Student: The target is an EthD domain-containing protein from Neoarthrinium moseri. What chemical problem does its surface pose for a minibinder?

Tutor: The site is mostly helical, with hydrophobic side chains lying among acidic and basic ones. A binder has to cover the greasy parts while leaving nearby charges either water or a partner. All structures and outcomes here are computed rather than measured, with each change in binding reflecting how a prediction model rates that variant's interface.

Student: Here is the target sequence: MSKLERVLRLAGTYRRSENLSEKQFYEYISGRHGVECAKIHAKYGVLKYQMAFNTASMRALADSMRISYRMDDHDVEIEYYFKDAAALVALSADKDFQALHIECLPYVQINKSTATMTWIEVYVDNGELVNISSEGKSLQPSFEEQSSVEPALPVANYHDDAGNA

And this is the 75-residue starting binder: KISLFEAIREGMTPEEKLQFLLEVKEIVIDREESLRKENKGTGLFTDEQLEALTKAMFDAKKEVLDEAIEEVKNS

Here is the predicted structure of the unmutated complex.
Amino acid sequence: MSKLERVLRLAGTYRRSENLSEKQFYEYISGRHGVECAKIHAKYGVLKYQMAFNTASMRALADSMRISYRMDDHDVEIEYYFKDAAALVALSADKDFQALHIECLPYVQINKSTATMTWIEVYVDNGELVNISSEGKSLQPSFEEQSSVEPALPVANYHDDAGNA
Amino acid sequence: KISLFEAIREGMTPEEKLQFLLEVKEIVIDREESLRKENKGTGLFTDEQLEALTKAMFDAKKEVLDEAIEEVKNS
């Protein structure tokens, strides 16, 4: 059953500010922002933190291979993976993290940013089939379990601390 | 270790930095008000939990913004 343990994904897409080249944006986001944020994410138990740069050359490659009918034009997608939202709450309370978040705002167009928060389902992991029975049936949760928000709720920050802090 | 003043780049004048930080602060205040308003009807959290969540999500950011604003005003 351990393969059915739920992982929460937070992902955002961002378009660089109009005054920046792709190279300037990449050098800041990959070179400084990602490095400094990763140190803080590791402190709060973020399971994975990664960035996918949607450069013009990568979009041209994908288009030439006819992979998608519509290509997104964001510059980067940034992804976080956690057990639940407690890590997100802890990150939000960290002043160094907030300083980094505010630092990056001039580099992005705030009004063109998007976000999703989702439970993920894994079917292939490092080339191996996972969460599929020997009979070829899905071991993923029911829709009711998949769409449930209770397992994402940050329990440790509210139940114990509300009375003791 | 991380100074917001060092982080603001791209050749902004002190006046531009201040205006930017004030605009960000307005966005943060609006988001905080929206959290309080939207969570009234959800039933996911007790009133105590909602207060703790709101503080956790916004207090540090407001503090950093206020410090940065003061820093720019004194530069």

Each candidate is compared with the best design so far, the parent sequence. What does histidine in place of Leu44 do?

Tutor: Leu44 sits in a binder loop and only grazes the target's Val149. Predicted binding is essentially unchanged, so the parent sequence stays. Histidine finds no steady partner, and the binder's Ala52 loses contact with the target's Tyr158, which suggests that neither contact matters much here.

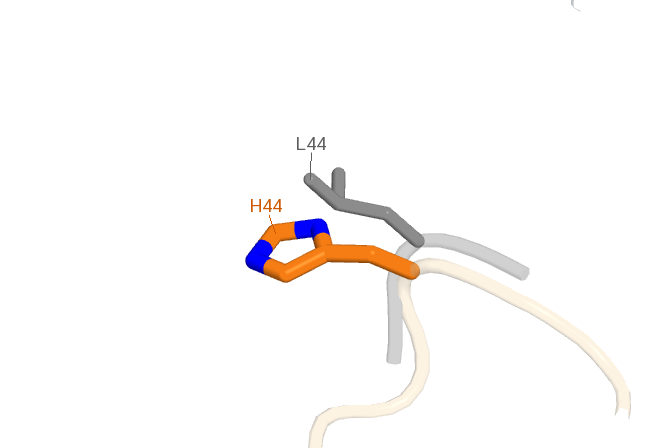
Histidine in place of Leu44, with the old binder overlaid on the new pose; old side chains are gray, new ones orange, and target residues, when close enough to draw, blue. Here and below, any dashes link polar atoms that lie close in one sampled model; the text follows the consensus of the predictions, so the two can differ.

Student: How about arginine in place of Leu53 and lysine in place of Glu67?

Tutor: Both are in helix 3. Leu53 brushes the target's Val89 and Tyr158, while Glu67 forms a salt bridge with its Lys95. The result is a large predicted loss, with no reliable placement of the binder. Lysine facing lysine probably repels, though the arginine may share the blame.

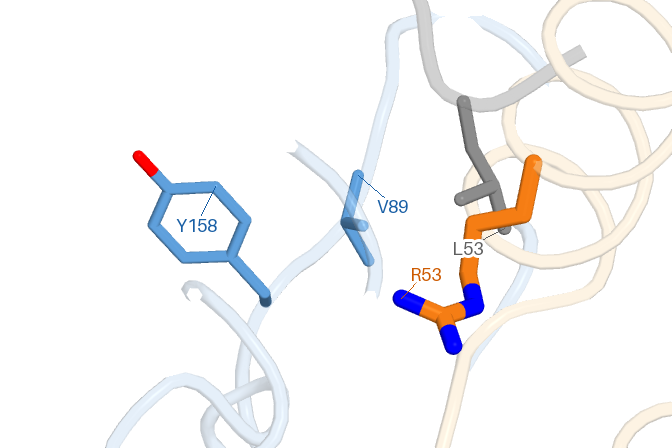
Arginine in place of Leu53, with the target's Val89 and Tyr158.

Student: The next candidate has phenylalanine in place of both Leu4 and Leu65, and leucine in place of Ala52.

Tutor: Leu4, in the opening loop, rests on the target's Ile102 and Glu103. In helix 3, Ala52 meets the target's Tyr158 and Leu65 its Ile102. The modelled interaction gets much weaker, and the docking becomes uncertain. All three side chains grow, so crowding is plausible.

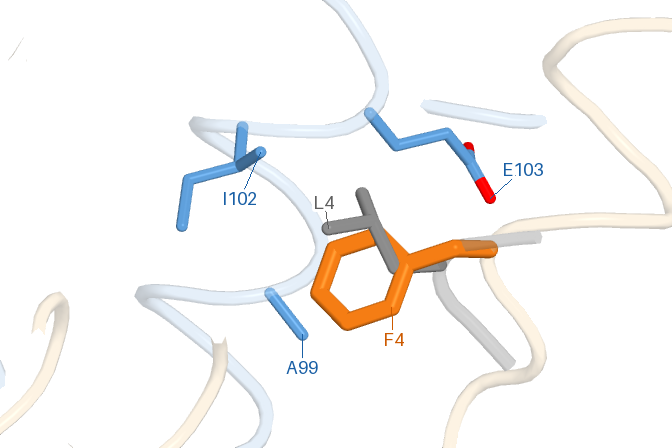
Phenylalanine in place of Leu4, with the target's Ala99, Ile102 and Glu103.

Student: And methionine in place of Lys1, with isoleucine in place of Val64?

Tutor: Lys1, at the chain's tip, has no lasting contact, whereas Val64 in helix 3 nestles against the target's Lys95, Ala99 and Ile102. Predicted binding is reduced. No dependable structure emerges, but isoleucine's extra carbon may overfill a snug spot.

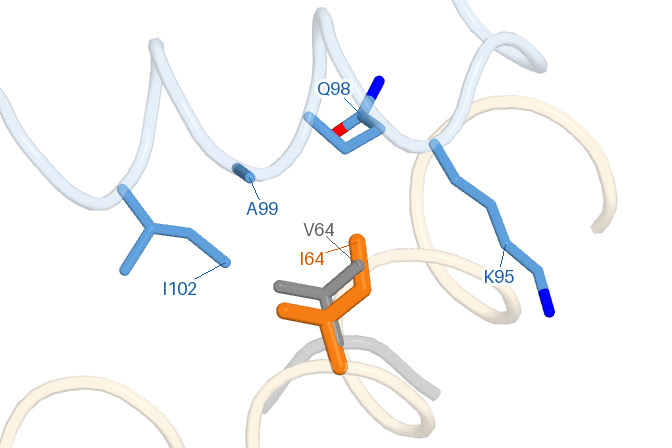
Isoleucine in place of Val64, with the target's Lys95, Gln98, Ala99 and Ile102.

Student: What about histidine in place of Phe20 and glutamine in place of Glu48?

Tutor: Phe20, in helix 2, covers the target's Leu105 and Pro106, and Glu48 in helix 3 has no regular partner. This candidate is less likely to bind, by the model, and its position is unsettled. A polar ring is probably a poorer cover for that hydrophobic patch, although the two mutations cannot be separated.

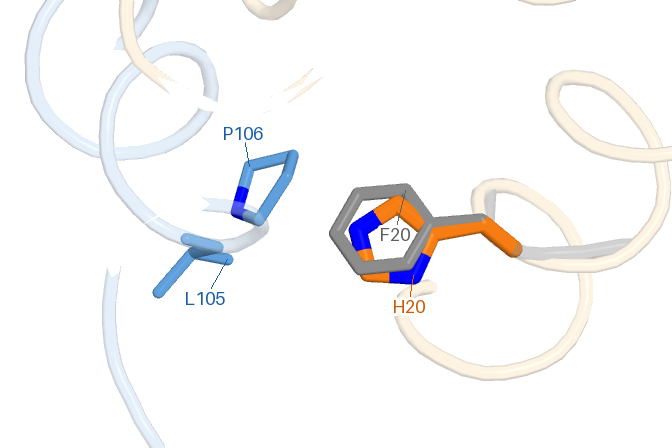
Histidine in place of Phe20, overlaid on the earlier pose beside the target's Leu105 and Pro106.

Student: What happens with tyrosine in place of Ala56?

Tutor: This helix 3 alanine lightly touches the target's Val89, Ser92 and Ala93. The mutation is predicted to destabilize the complex. The new contacts are uncertain, but there may be too little room for a ring.

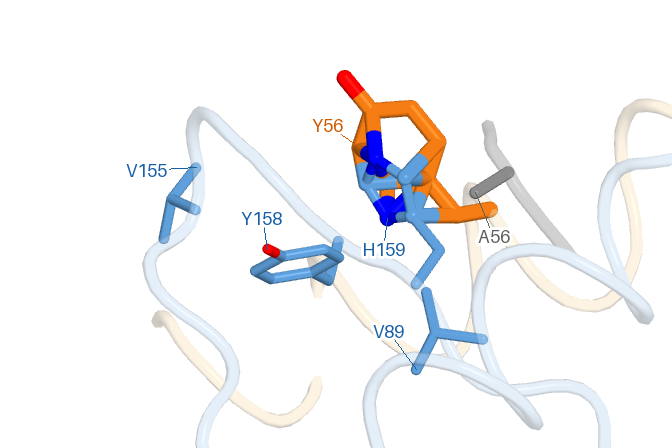
Tyrosine in place of Ala56, with the target's Val89, Val155, Tyr158 and His159.

Student: Suppose helix 3 takes arginine in place of Glu63, valine in place of Leu65 and asparagine in place of Glu67.

Tutor: Both glutamates pair with the target's Lys95, and Leu65 leans on its Ile102. Predicted binding is sharply reduced, leaving no convincing arrangement. Removing both acids and adding a positive charge near that lysine is a likely cause, and the shorter valine may also lose packing.

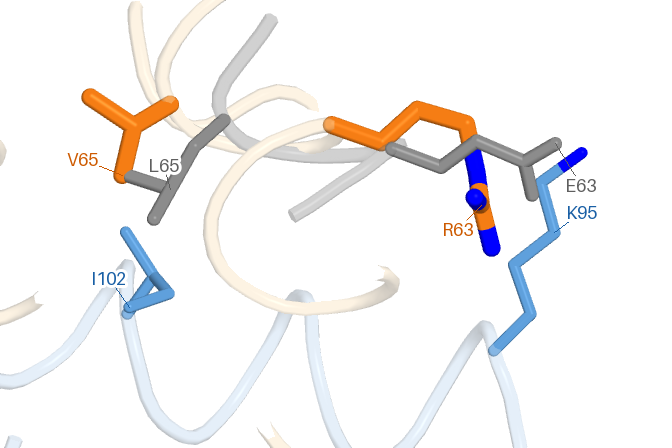
Arginine in place of Glu63 and valine in place of Leu65, with the target's Lys95 and Ile102.

Student: And isoleucine in place of Phe45, with asparagine in place of Lys61?

Tutor: Phe45 reaches from a loop to the target's Leu153. Lys61, in helix 3, lies along the target's Gln98 and Ile102 and hydrogen-bonds to its His101. The predicted loss is large, and the binder has no clear position. Asparagine probably lacks lysine's reach, though losing the aromatic ring could matter too.

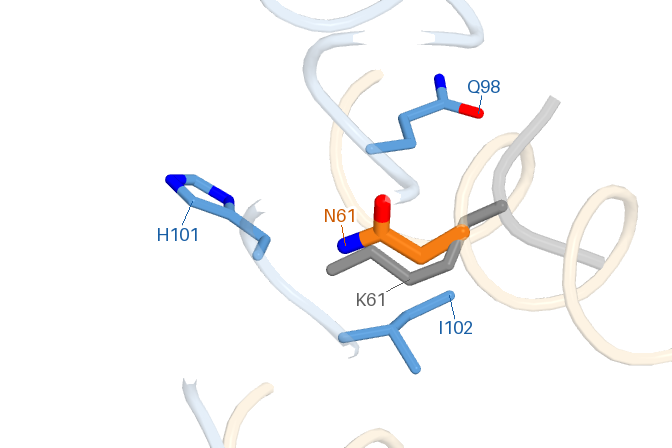
Asparagine in place of Lys61, with the target's Gln98, His101 and Ile102.

Student: What does alanine in place of Gln49 do?

Tutor: Gln49, early in helix 3, lies against the target's Tyr158. The modelled interaction gets weaker, with no trustworthy docking. Alanine may be too short to support this edge of the interface.

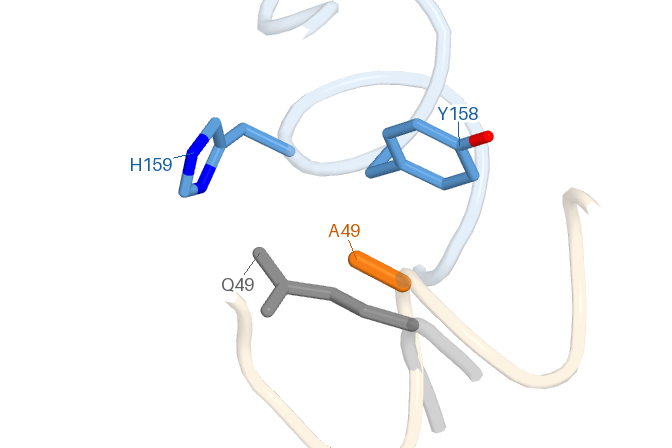
Alanine in place of Gln49, overlaid on the earlier pose beside the target's Tyr158 and His159.

Student: How do methionine in place of Leu21 and leucine in place of Ala56 fare?

Tutor: Leu21 in helix 2 skims the target's Ile102, as Ala56 does its Val89, Ser92 and Ala93. Predicted binding is reduced, and the geometry is doubtful. As with tyrosine, position 56 may be short of space, but methionine could contribute.

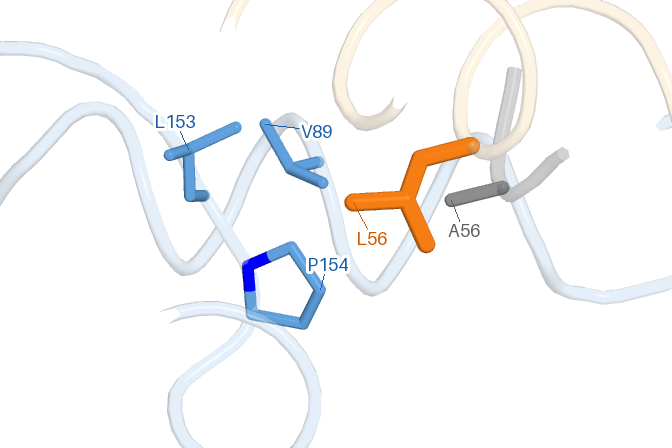
Leucine in place of Ala56, with the target's Val89, Leu153 and Pro154.

Student: Next comes phenylalanine in place of Lys61, with lysine in place of Glu63.

Tutor: Lys61 supplies the hydrogen bond to the target's His101, and Glu63 a salt bridge to its Lys95. By the model, this candidate is far less likely to bind. It cannot be placed reliably, perhaps because the ring cannot make that bond and the reversed charge repels.

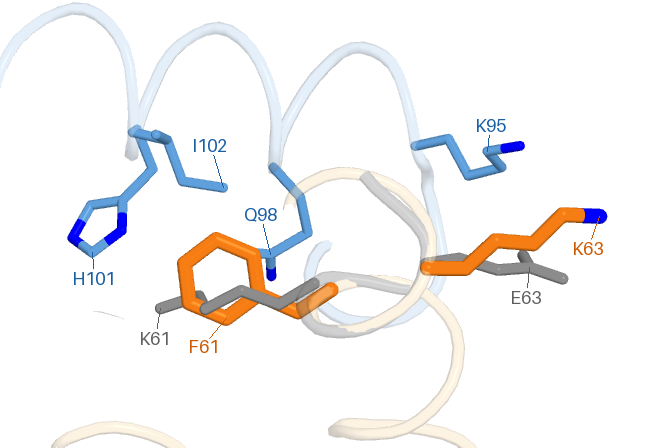
Phenylalanine in place of Lys61 and lysine in place of Glu63, overlaid on the earlier pose with the target's Lys95, Gln98, His101 and Ile102.

Student: And tyrosine in place of Lys61, alone?

Tutor: That isolates the lysine touching the target's Gln98, His101 and Ile102. The mutation is predicted to destabilize the complex greatly, and no credible pose results. Taken with asparagine and phenylalanine, it suggests that this spot needs a long, flexible chain with a charged tip.

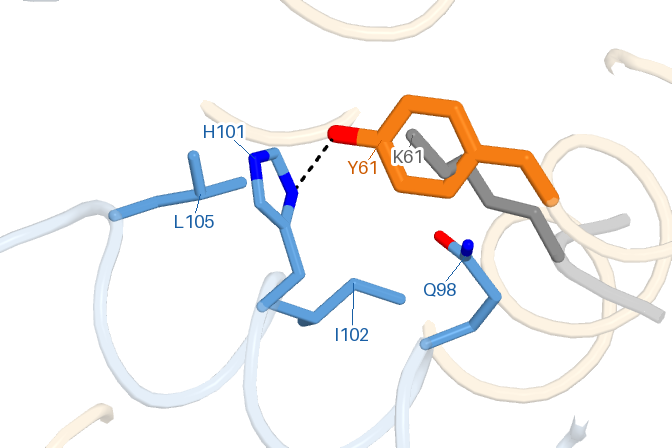
Tyrosine in place of Lys61, with the target's Gln98, His101, Ile102 and Leu105.

Student: What about asparagine in place of Gly11?

Tutor: Gly11, in helix 1, makes no steady contact with the target. Predicted binding is improved, and this becomes the parent sequence. The binder shifts its pose, but asparagine has no steady partner either, so its contacts do not explain the gain.

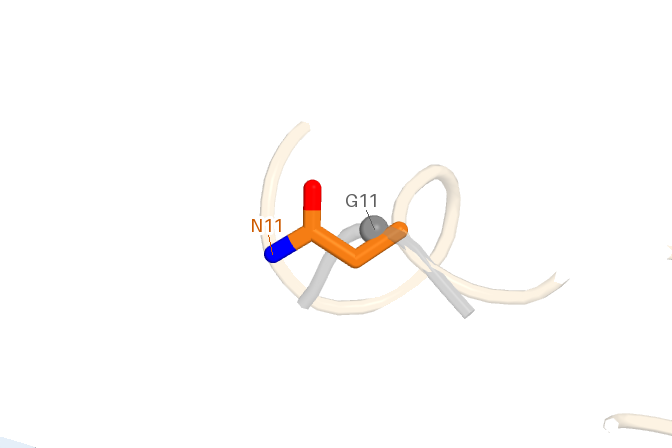
Asparagine in place of Gly11, with no target residue near enough to draw.

Student: Now take valine in place of Phe5, histidine in place of Met57 and tyrosine in place of Glu67.

Tutor: In the shifted pose, Phe5 in the opening loop contacts the target's Glu27 and Tyr28, with a backbone hydrogen bond to its Tyr107. In helix 3, Met57 covers the target's Val89 and Ser92, and Glu67 still pairs with its Lys95. The modelled interaction gets far weaker, with no settled placement. Disturbing two packing sites and a salt bridge together is probably too much.

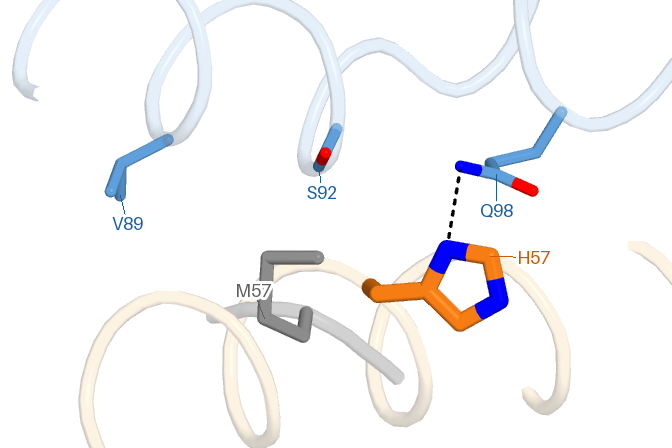
Histidine in place of Met57, with the target's Val89, Ser92 and Gln98.

Student: How about arginine in place of Leu4 and leucine in place of Ile8?

Tutor: Leu4 now touches the target's Gln24, and Ile8 in helix 1 meets the target's Leu20 and Tyr107. There is a large predicted gain, and both mutations are carried forward. The pose shifts again. Arg4 forms a salt bridge with the target's Asp96 and lies along its Lys95 and Ala99, while Leu8 settles on its Glu103 and Pro106. The binder's Ile2 picks up the target's Glu36, Asp96 and Leu100, and Phe5 leaves the target's Tyr28. The new charge pair may anchor the loop, but neither mutation is tested alone.

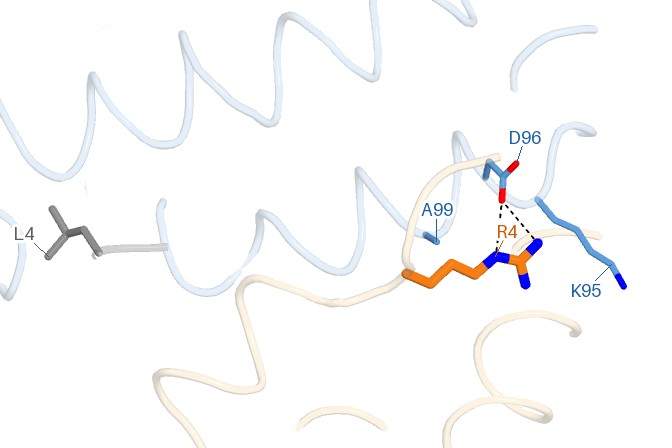
Arginine in place of Leu4, with the old binder overlaid on the new pose beside the target's Lys95, Asp96 and Ala99.

Student: And lysine in place of Glu6, phenylalanine in place of Leu21 and tyrosine in place of Phe45?

Tutor: Glu6, in helix 1, has a salt bridge to the target's Arg32 and a backbone hydrogen bond to its Glu103. Leu21 just reaches the target's Ile102, and Phe45 its Leu153. The modelled interaction gets stronger, so all three join the parent sequence.

Lys6 keeps the backbone bond and rests against Arg32 without the salt bridge. Phe21 packs against Ile102, and Tyr45 covers the target's Pro151 and Leu153 while hydrogen-bonding to the backbone of its Ala152. The binder's Gln49 gains contact with Leu153, and its Ala52 and Ala56 with the target's Pro154, though Glu63 loses its packing against the target's Lys95. Fuller packing and the new hydrogen bond plausibly outweigh what is lost.

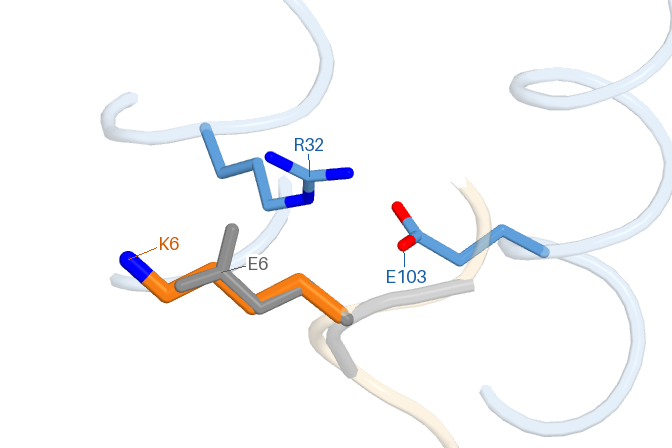
Lysine in place of Glu6, with the target's Arg32 and Glu103.

Student: What of arginine in place of Phe5 and alanine in place of Phe20?

Tutor: Phe5 now sits on the target's Ala99, Ile102 and Glu103, with a backbone hydrogen bond to that glutamate. Phe20 spans the target's Ile102, Leu105 and Pro106. Predicted binding is greatly reduced. Neither replacement holds a contact, and the binder moves. Its Phe21 reaches the target's Pro106 and its Val64 the target's Gln98, but Ile2 and Arg4 lose their packing and salt bridge, respectively, with the target's Asp96, and Ser3 its backbone bond to the target's Arg32. One or both rings probably hold the binder in register.

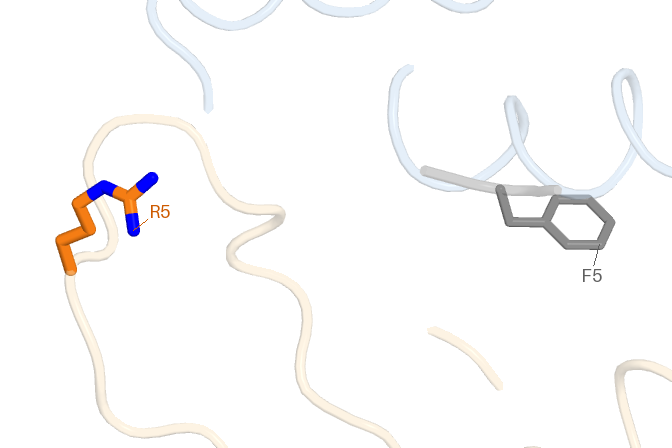
Arginine in place of Phe5, with the old binder overlaid on the new pose and no target residue near enough to draw.

Student: Which design is best overall?

Tutor: The one carrying Arg4, Lys6, Leu8, Asn11, Phe21 and Tyr45. Its predicted binding is greatly improved over the start, and its interface is modelled with confidence.

Its sequence is: KISRFKALRENMTPEEKLQFFLEVKEIVIDREESLRKENKGTGLYTDEQLEALTKAMFDAKKEVLDEAIEEVKNS

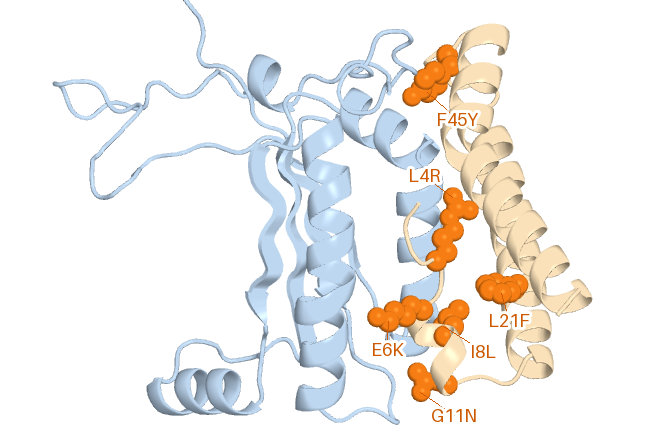
The final complex, with the target pale blue, the binder pale orange and side chains that differ from the start as orange spheres.

Student: So what does this target want from a binder?

Tutor: The predictions favor hydrophobic cover over the target's Ala99, Ile102, Leu105 and Pro106, supplied by aromatic rings at binder positions 5, 20 and 21 and aliphatic chains at 8, 64 and 65. Around that core they favor matched polar groups: Lys61 for the target's His101, glutamates at 63 and 67 for its Lys95, Arg4 for its Asp96 and Tyr45 for the backbone of its Ala152.

They disfavor rings or a short side chain at binder position 61, bulk at 56 and trimming Gln49 to alanine. Positive charges at 63 or 67 and removal of the rings at 5 and 20 also look unfavorable, although that evidence comes only from combined mutations.